Designing a minibinder against a haloacid dehalogenase

The target is a haloacid dehalogenase from Brachybacterium. Its site is a surface of helices and loops that mixes hydrophobic, polar and charged side chains.

Target sequence: MPDGLDDFRVLLADPDLEVAVSDLDGVLRVFDSALWDRLGTELGLGSGAVFEAILRNPLLEDVTRGRTTHAQWRESNVAELIRRGAEPEAAHHAVSTWAAERGHLDPDVLAALVDAQSRDVDVFVFTNGTDRVRQEIAELRASEQQQPTAGPTAGRDAGLRELLDVQGDHVLNSAELGAIKPDQEAFEAGHRRIQQVLGRTIPRRAVAFLDDSANHVRAAEEFGWRAVRLTRA

Starting binder, a helical protein of 83 residues: MLSKEDRKELKKLFDEKIDESDDYYDSIANSQARAMMRHLLAKIDAMANSDTADIASELRNALRIFGFDEDEIEEALKEFGLR

Computed backbone of the complex, before any changes:
């Protein structure tokens, strides 16, 4: 179980809490930790090459602000790998393999959010994402629904569907907001969107936020949300 | 070669670097960086019976991936008894 989740559950049990907000990547969704190494090694460029081409790519900020598309980002990733010496076909394959990685839901985080939902706490996901994030959530939702759900899991299934509804208004996406965490503008826009979705004013102190980035947690607290940092061993 | 406490201190070092370098404003990038860090540290743990030089080479590679400069790398290798 990741560190900080117990502290988050304490916040969620406060009778004055109205909204739970979870980050997506590294919090609710986790990825294969060996992927970067495997892909870089297979290209013959070393274990860090794909990591650097994708995560230090000059389009990263623009794609998360909604100024460019995931497809344009992928094209730039391929171009960078070719510049580093990858064969073009292998570079395309590596980027496609990375882009197709769905990850999996963290069962402990999911359970905390579903439990909060069952107590009438409204749940949102707040992600620095791309134009693909809703499709990615839909794919992850579909993958999770293929798991056996025999027995009384109706509450867990309902929460999963509600939380992961790609067409629902409970996903706060940086690419759609035009602002990214940890900018105060992103929290301002996210909070406004929460109030619009719920049809009521929400005090900032009635929001609990879970994120694995220290900067995002600090920014959320500066904005007036309550926040907990999630860390993994 | 690396103790349990050394591994904790090493993880802390990488976590602080990732937090300090959060220039991309993207939780995807931070989360993937932490996943890569955990993977690389697990590789180093698996080398517990390897030569000190081989462990040092792998740690140097990991530190470079995360943007530590050469002075920082040498200081870390010395601190963890790998130089």
């Amino acid at each position: 179980m990741p560190d900080g989740l117990d502290d988050f559950r304490v916040l969620l049990a406060d009778p004055d809490l109205e909204v739970a907000v979870s980050d997506l990547d590294g919090v609710l969704r986790v990825f294969d930790s060996a992927l970067w190494d495997r892909l870089g090694t297979e290209l013959g460029l070393g274990s860090g090459a794909v990591f650097e081409a994708i995560l230090r790519n000059p389009l990263l900020e623009d794609v998360t602000r909604g100024r460019t598309t995931h497809a344009q980002w992928r094209e730039s990733n391929v171009a960078e790998l070719i510049r580093r010496g990858a064969e073009p076909e292998a570079a395309h394959h590596a980027v496609s393999t990375w882009a197709a990685e769905r990850g999996h839901l963290d069962p402990d985080v999911l359970a905390a959010l579903v439990d909060a939902q069952s107590r009438d706490v409204d749940v949102f996901v707040f992600t620095n994402g791309t134009d693909r994030v809703r499709q990615e959530i839909a794919e992850l939702r579909a993958s999770e629904q293929q798991q056996p759900t025999a027995g009384p899991t109706a509450g867990r299934d309902a929460g999963l569907r509600e939380l992961l509804d790609v067409q629902g208004d409970h996903v706060l996406n940086s690419a759609e907001l035009g602002a990214i965490k940890p900018d105060q503008e992103a929290f301002e826009a996210g909070h406004r969107r929460i109030q619009q979705v719920l049809g009521r004013t929400i005090p900032r102190r009635a929001v609990a936020f879970l994120d694995d980035s220290a900067n995002h947690v600090r920014a959320a607290e500066e904005f007036g949300w309550r926040a907990v940092r999630l860390t993994r061993a | 070669m690396l103790s349990k406490e050394d591994r904790k201190e090493l993880k802390k070092l990488f976590d602080e670097k990732i937090d300090e370098s959060d220039d991309y404003y993207d939780s995807i990038a931070n989360s993937q960086a932490r996943a890569m860090m955990r993977h690389l540290l697990a590789k180093i743990d698996a080398m517990a019976n390897s030569d000190t030089a081989d462990i040092a080479s792998e740690l140097r590679n990991a530190l470079r991936i995360f943007g530590f400069d050469e002075d920082e790398i040498e200081e870390a290798l010395k601190e963890f008894g790998l130089r």

At the start, the binder's third and fourth helices lie against target Trp36, Asp37 and Phe51, while its first helix reaches target Asn215 and Arg229. Each candidate adds mutations to the best design so far and is compared with it. All structures and effects here are computed, by predicting each complex and scoring its interface, and none is measured.

The first candidate, Asp19→Glu with Ala29→Met, is predicted to strengthen binding. In the binder's first helix, the longer Glu19 hydrogen bonds to target Ser213, Ala214 and Asn215. Loop residue Met29 packs against target Leu60, Thr64 and Trp73, where alanine made only glancing contact. Either gain could be responsible, and both mutations are carried forward.

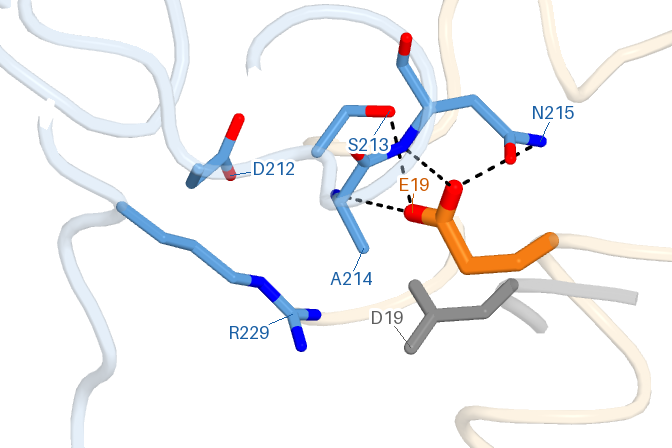
Asp19→Glu near target Ser213, Ala214, Asn215 and Arg229, with the old side chain gray, the new one orange and target residues blue. Dashes in these pictures mark polar contacts in a single prediction; only those that persist from model to model count as bonds in the text.

Arg34→Ser with Asn61→His is predicted to weaken binding greatly. In the third helix, arginine donates a hydrogen bond to the backbone of target Asp212, whereas serine makes no lasting contact. His61 preserves the bond to target Ser47, so suspicion falls on position 34.

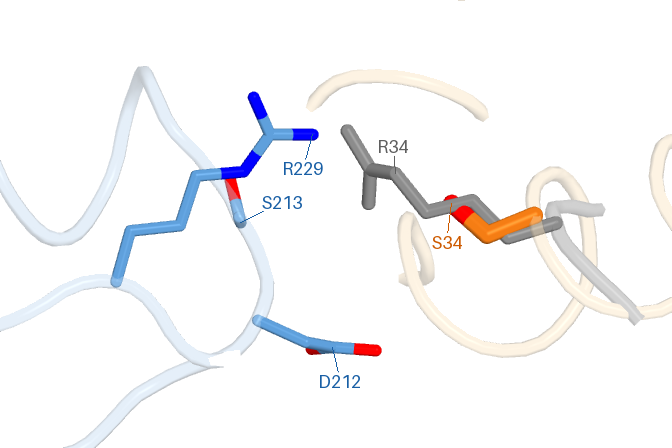
Arg34→Ser near target Asp212, Ser213 and Arg229.

The candidate carrying Tyr24→Lys and Phe66→Trp is far inferior by the score. In the second helix, tyrosine packing on target Arg56 gives way to a salt bridge with target Glu61, but the lysine also approaches the like-charged target Arg65. Trp66 still meets target Phe51. Elsewhere, binder Glu19 loses target Ser213.

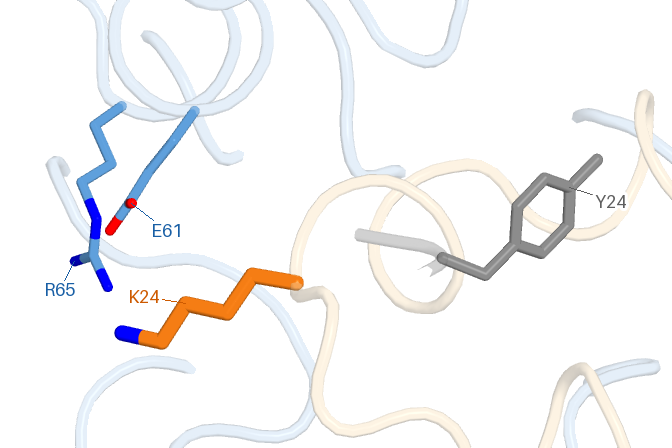
Tyr24→Lys near target Glu61 and Arg65, with the old binder overlaid on the new pose.

Together, Asp15→Leu and Tyr25→Lys are predicted to impair binding severely. Leucine cannot replace the aspartate's salt bridge to target Arg229, and lysine gives up the tyrosine's packing on target Leu60. Each swap plausibly mismatches its partner's chemistry.

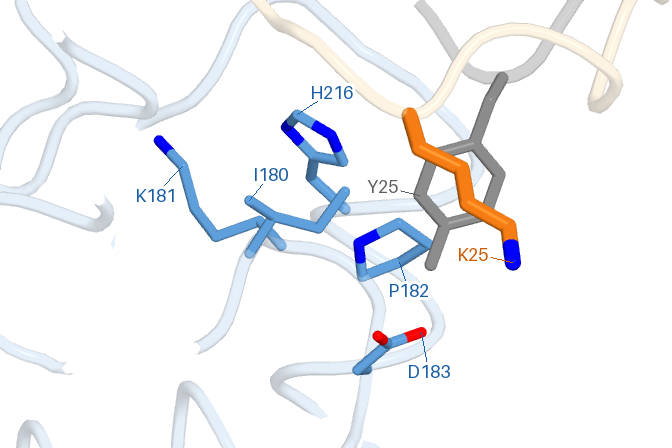
Tyr25→Lys near target Ile180, Lys181 and His216, with the old binder superposed on the new pose.

Tyr25→Leu with His39→Lys is predicted to be strongly deleterious. Beforehand, binder Tyr25 rests on target Leu60, and binder His39 lies against target Ser33 and Ala34 while hydrogen bonding to target Asp37. The new complex cannot be placed reliably, so its contacts offer no explanation.

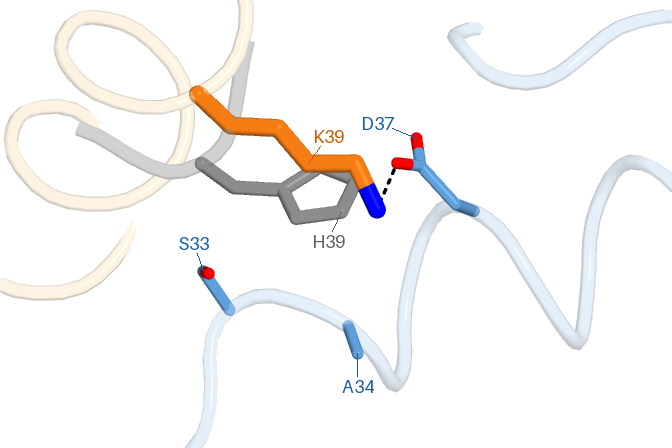
His39→Lys near target Ser33, Ala34 and Asp37.

For Arg34→Lys with Lys43→Tyr, the prediction is greatly diminished binding. The original residues bond to the backbone of target Asp212 and pair with target Asp37, respectively. Tyrosine lacks the charge for that pairing, but the modelled pose is too uncertain to establish a cause.

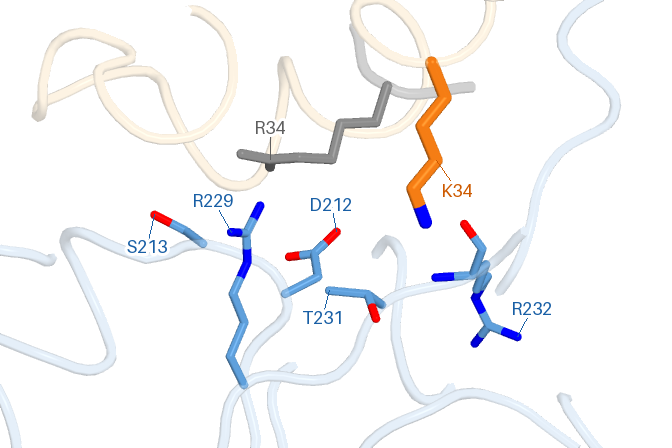
Arg34→Lys near target Asp212, Ser213 and Arg229.

Ala35→Gly with Met36→Phe is predicted to improve binding. Gly35, in the third helix, makes a backbone hydrogen bond to target Ser33, where alanine only packed. Phe36 retains methionine's contacts with target Trp36, Asp37 and Phe51 and adds target Gly48. A ring probably suits these aromatic neighbors. Both mutations join the best design so far.

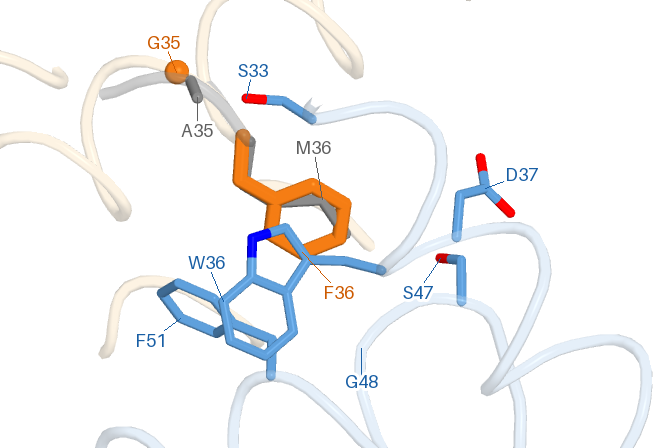
Met36→Phe and Ala35→Gly near target Ser33, Trp36, Gly48 and Phe51.

Combining Ser31→Glu and Phe66→Tyr is predicted to diminish binding. Serine hydrogen bonds to target Asp212 and the backbone of target Asp25. Glutamate loses those bonds and brings negative charge to an acidic spot. In the fourth helix, Tyr66 only grazes target Phe51, on which phenylalanine packed.

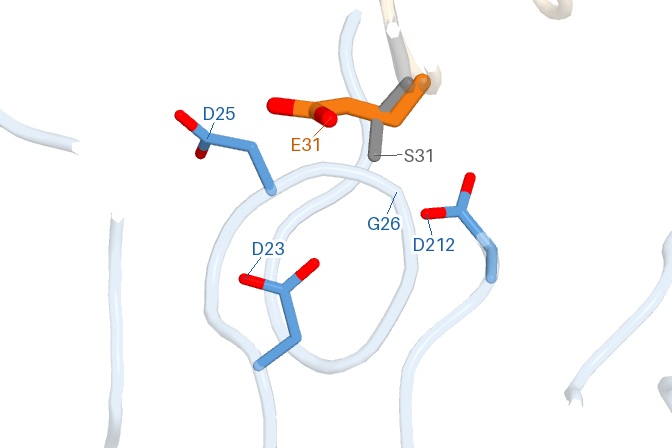
Ser31→Glu near target Asp23, Asp25, Gly26 and Asp212.

The Glu19→Ser and Asp23→Glu candidate is inferior by the score. Serine, short and uncharged, loses the hydrogen bonds to target Ser213, Ala214 and Asn215 and the salt bridge to target Arg229. In the binder's following loop, Glu23 keeps its charge yet loses its pairing with target Arg56.

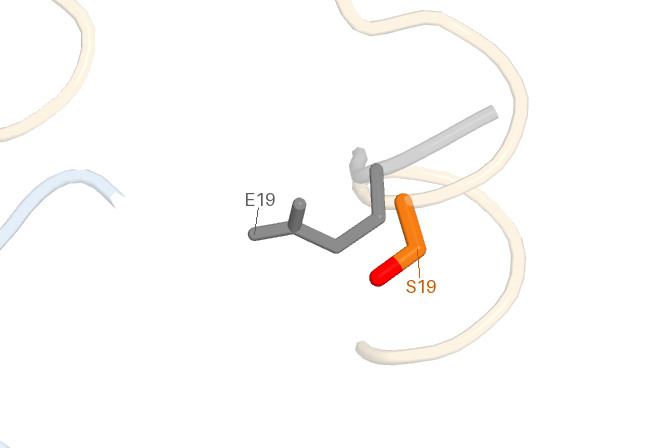
Glu19→Ser, with the old binder overlaid on the new pose and no target residue near enough to draw.

Tyr25→Phe, Gln32→Phe and Arg38→Lys together are predicted to weaken binding. Phe25 trades target Leu60 for Leu55, and Phe32 extends glutamine's contact with target Trp36 to Asp25, Phe31 and Leu55. Lys38 leaves target Arg232 to bond with the backbone of target Ala233. These contacts do not clearly explain the decline.

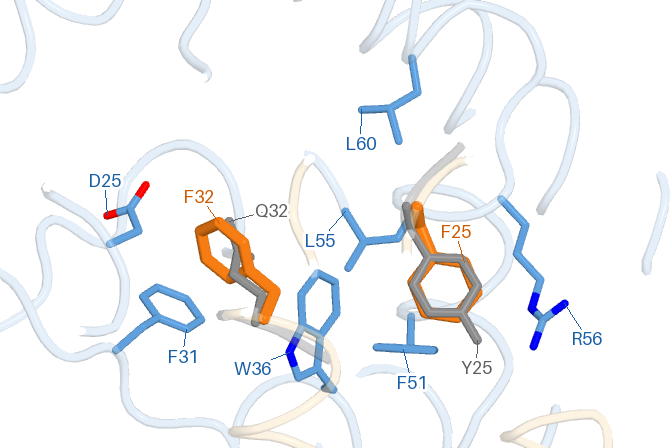
Gln32→Phe and Tyr25→Phe near target Phe31, Trp36, Leu55 and Leu60.

Arg38→Lys with Ile65→Val is predicted to be deleterious. Lys38 swaps packing on target Arg232 for a bond to its backbone. In the fourth helix, the smaller Val65 keeps target Phe51 but loses target Gly48, which may leave the surface underfilled. Binder Asp15 and Glu19 also lose contacts.

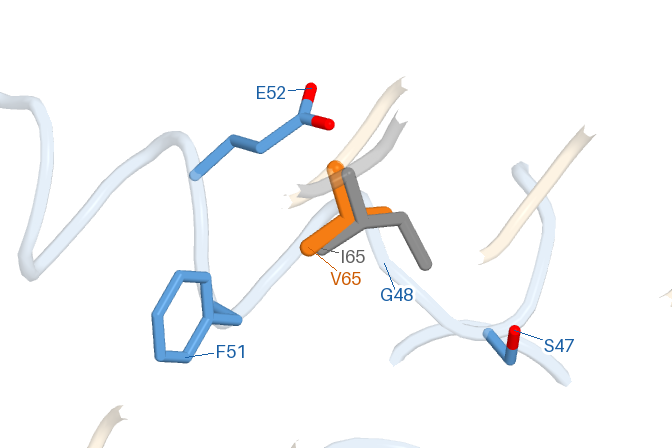
Ile65→Val near target Gly48, Phe51 and Glu52.

With Arg34→Thr and Lys43→Thr, the candidate is predicted to impair binding. The salt bridges to target Asp212 and Asp37 disappear, and neither threonine holds any steady contact. These acids appear to favor long, positive partners, though Lys34 earlier suggests that charge alone may not suffice.

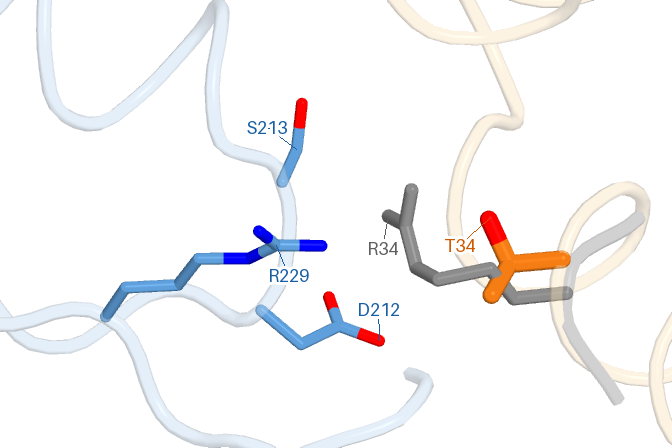
Arg34→Thr near target Asp212, Ser213 and Arg229.

Asp23→Asn, Arg38→Ala and Ile65→Phe together are predicted to boost binding. Phe65 keeps isoleucine's contacts with target Gly48 and Phe51 and adds packing on target Glu52 and Arg56. Ala38 removes a positive charge beside target Arg232, while Asn23 gives up a salt bridge to target Arg56. Broader packing and less repulsion may outweigh that loss. All three mutations are carried forward.

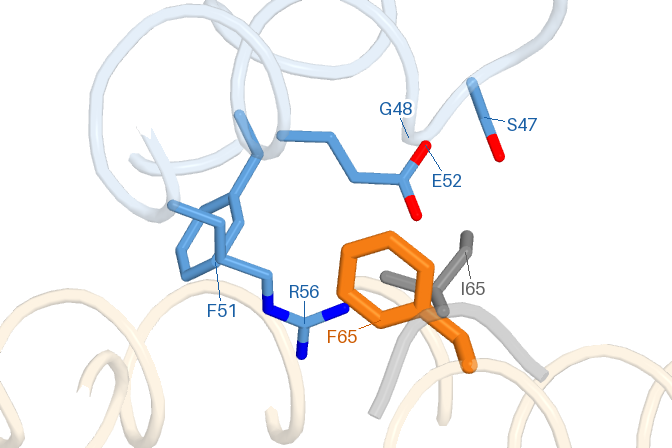
Ile65→Phe near target Gly48, Phe51, Glu52 and Arg56.

By the score, Glu19→Tyr with Met29→Phe is far inferior. Tyr19 reaches target Arg218 but forfeits glutamate's hydrogen-bond network and its salt bridge to target Arg229. Phe29 keeps target Leu60 while exchanging target Leu55 for Thr64 and Asn128. Binder Ser31 also loses target Asp212, so the rings may disturb nearby polar contacts.

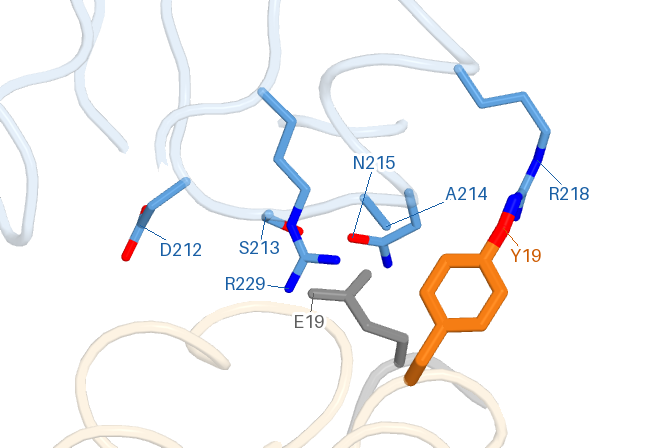
Glu19→Tyr near target Ala214, Asn215, Arg218 and Arg229.

Ile28→Thr with Phe36→Tyr is predicted to diminish binding. Tyr36 adds hydrogen bonds to target Asp37 and the backbone of target Gly48. Thr28, in the second helix, keeps a backbone bond to target Asn128 but sheds isoleucine's packing on target Leu60, Glu61, Thr64 and Ile180. That lost packing is the likelier cost.

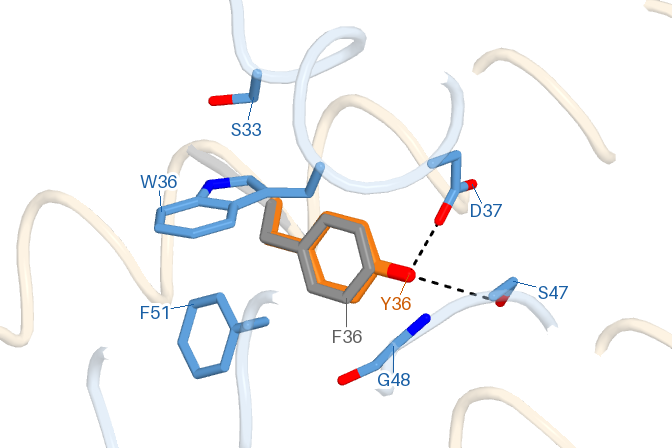
Phe36→Tyr near target Trp36, Asp37, Gly48 and Phe51.

His39→Trp with Phe65→Leu is predicted to weaken binding sharply. The bulky Trp39 loses histidine's hydrogen bond to target Asp37, and binder Lys43 loses the same acid. Leu65 no longer packs on target Phe51 or Arg56. Polar pairing and aromatic packing suffer together, so their shares cannot be separated.

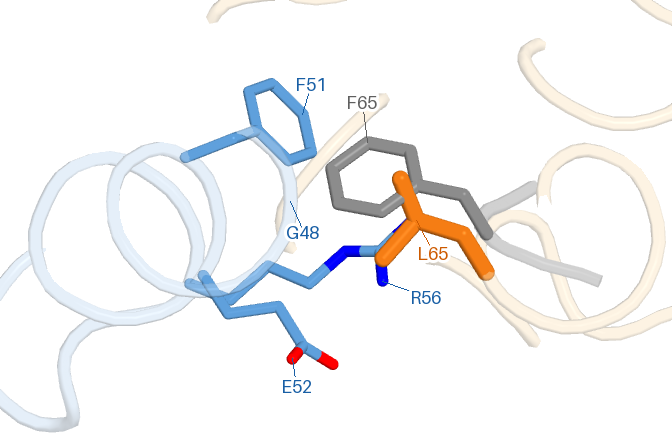
Phe65→Leu near target Gly48, Phe51, Glu52 and Arg56.

Gln32→Arg with Phe66→Leu is predicted to be highly deleterious. Arg32 leaves target Leu55 for Phe31 and Trp36 and forms a salt bridge with target Glu101. Leu66 loses only a faint contact with target Arg56. These local changes explain little, but binder Asp15 and Glu19 lose contacts too, suggesting a shifted first helix.

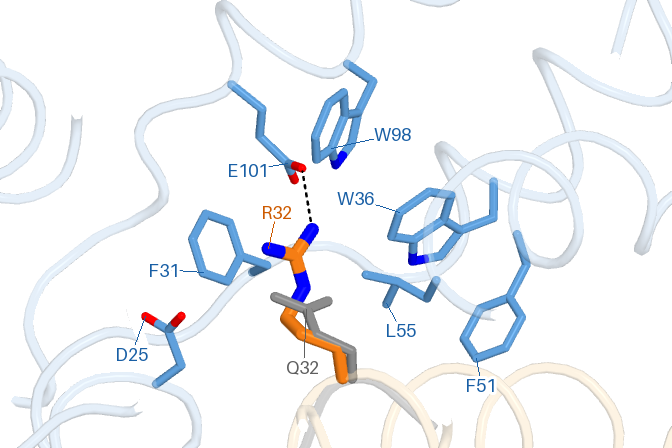
Gln32→Arg near target Phe31, Trp36, Leu55 and Glu101.

The best design overall carries Asp19→Glu, Asp23→Asn, Ala29→Met, Ala35→Gly, Met36→Phe, Arg38→Ala and Ile65→Phe. It is far superior to the start by the score, and its interface is predicted with confidence.

Final sequence: MLSKEDRKELKKLFDEKIEESDNYYDSIMNSQARGFMAHLLAKIDAMANSDTADIASELRNALRFFGFDEDEIEEALKEFGLR

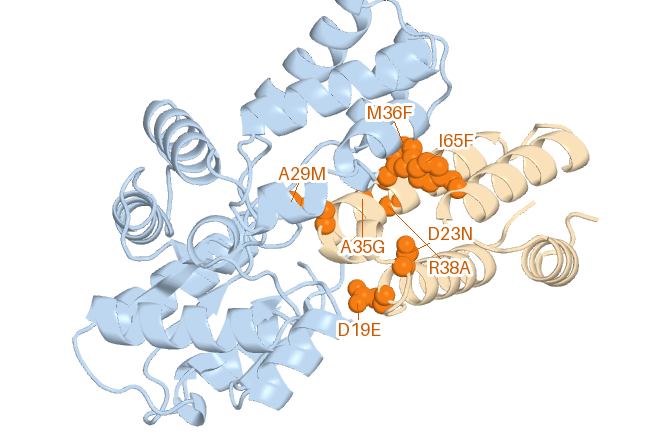
The final complex, with the target pale blue, the binder pale orange and side chains that differ from the start as orange spheres.

Because mutations always come in groups, preferences at single positions are inferences. The predictions favor phenylalanine at binder positions 36 and 65, around target Gly48 and Phe51, with glycine at 35 beside target Ser33. They also favor binder Tyr25, Ile28 and Met29 covering target Leu60, and binder Tyr24 against target Glu61.

Around this packing, the predictions favor matched polar partners. Binder Asp15 and Glu19 supply acids for target Arg229, with Glu19 also bonding to target Ser213 through Asn215. A small hydroxyl at binder position 31 and arginine at 34 serve target Asp212, while binder His39 and Lys43 serve target Asp37. The models argue against shrinking the side chains at binder positions 28 and 65, removing the charges at 15, 19, 34 and 43, or placing like charges together, as with an acid at 31 or possibly a base at 38. Binder Gln32 and Phe66 are best left alone, although their contacts do not show why.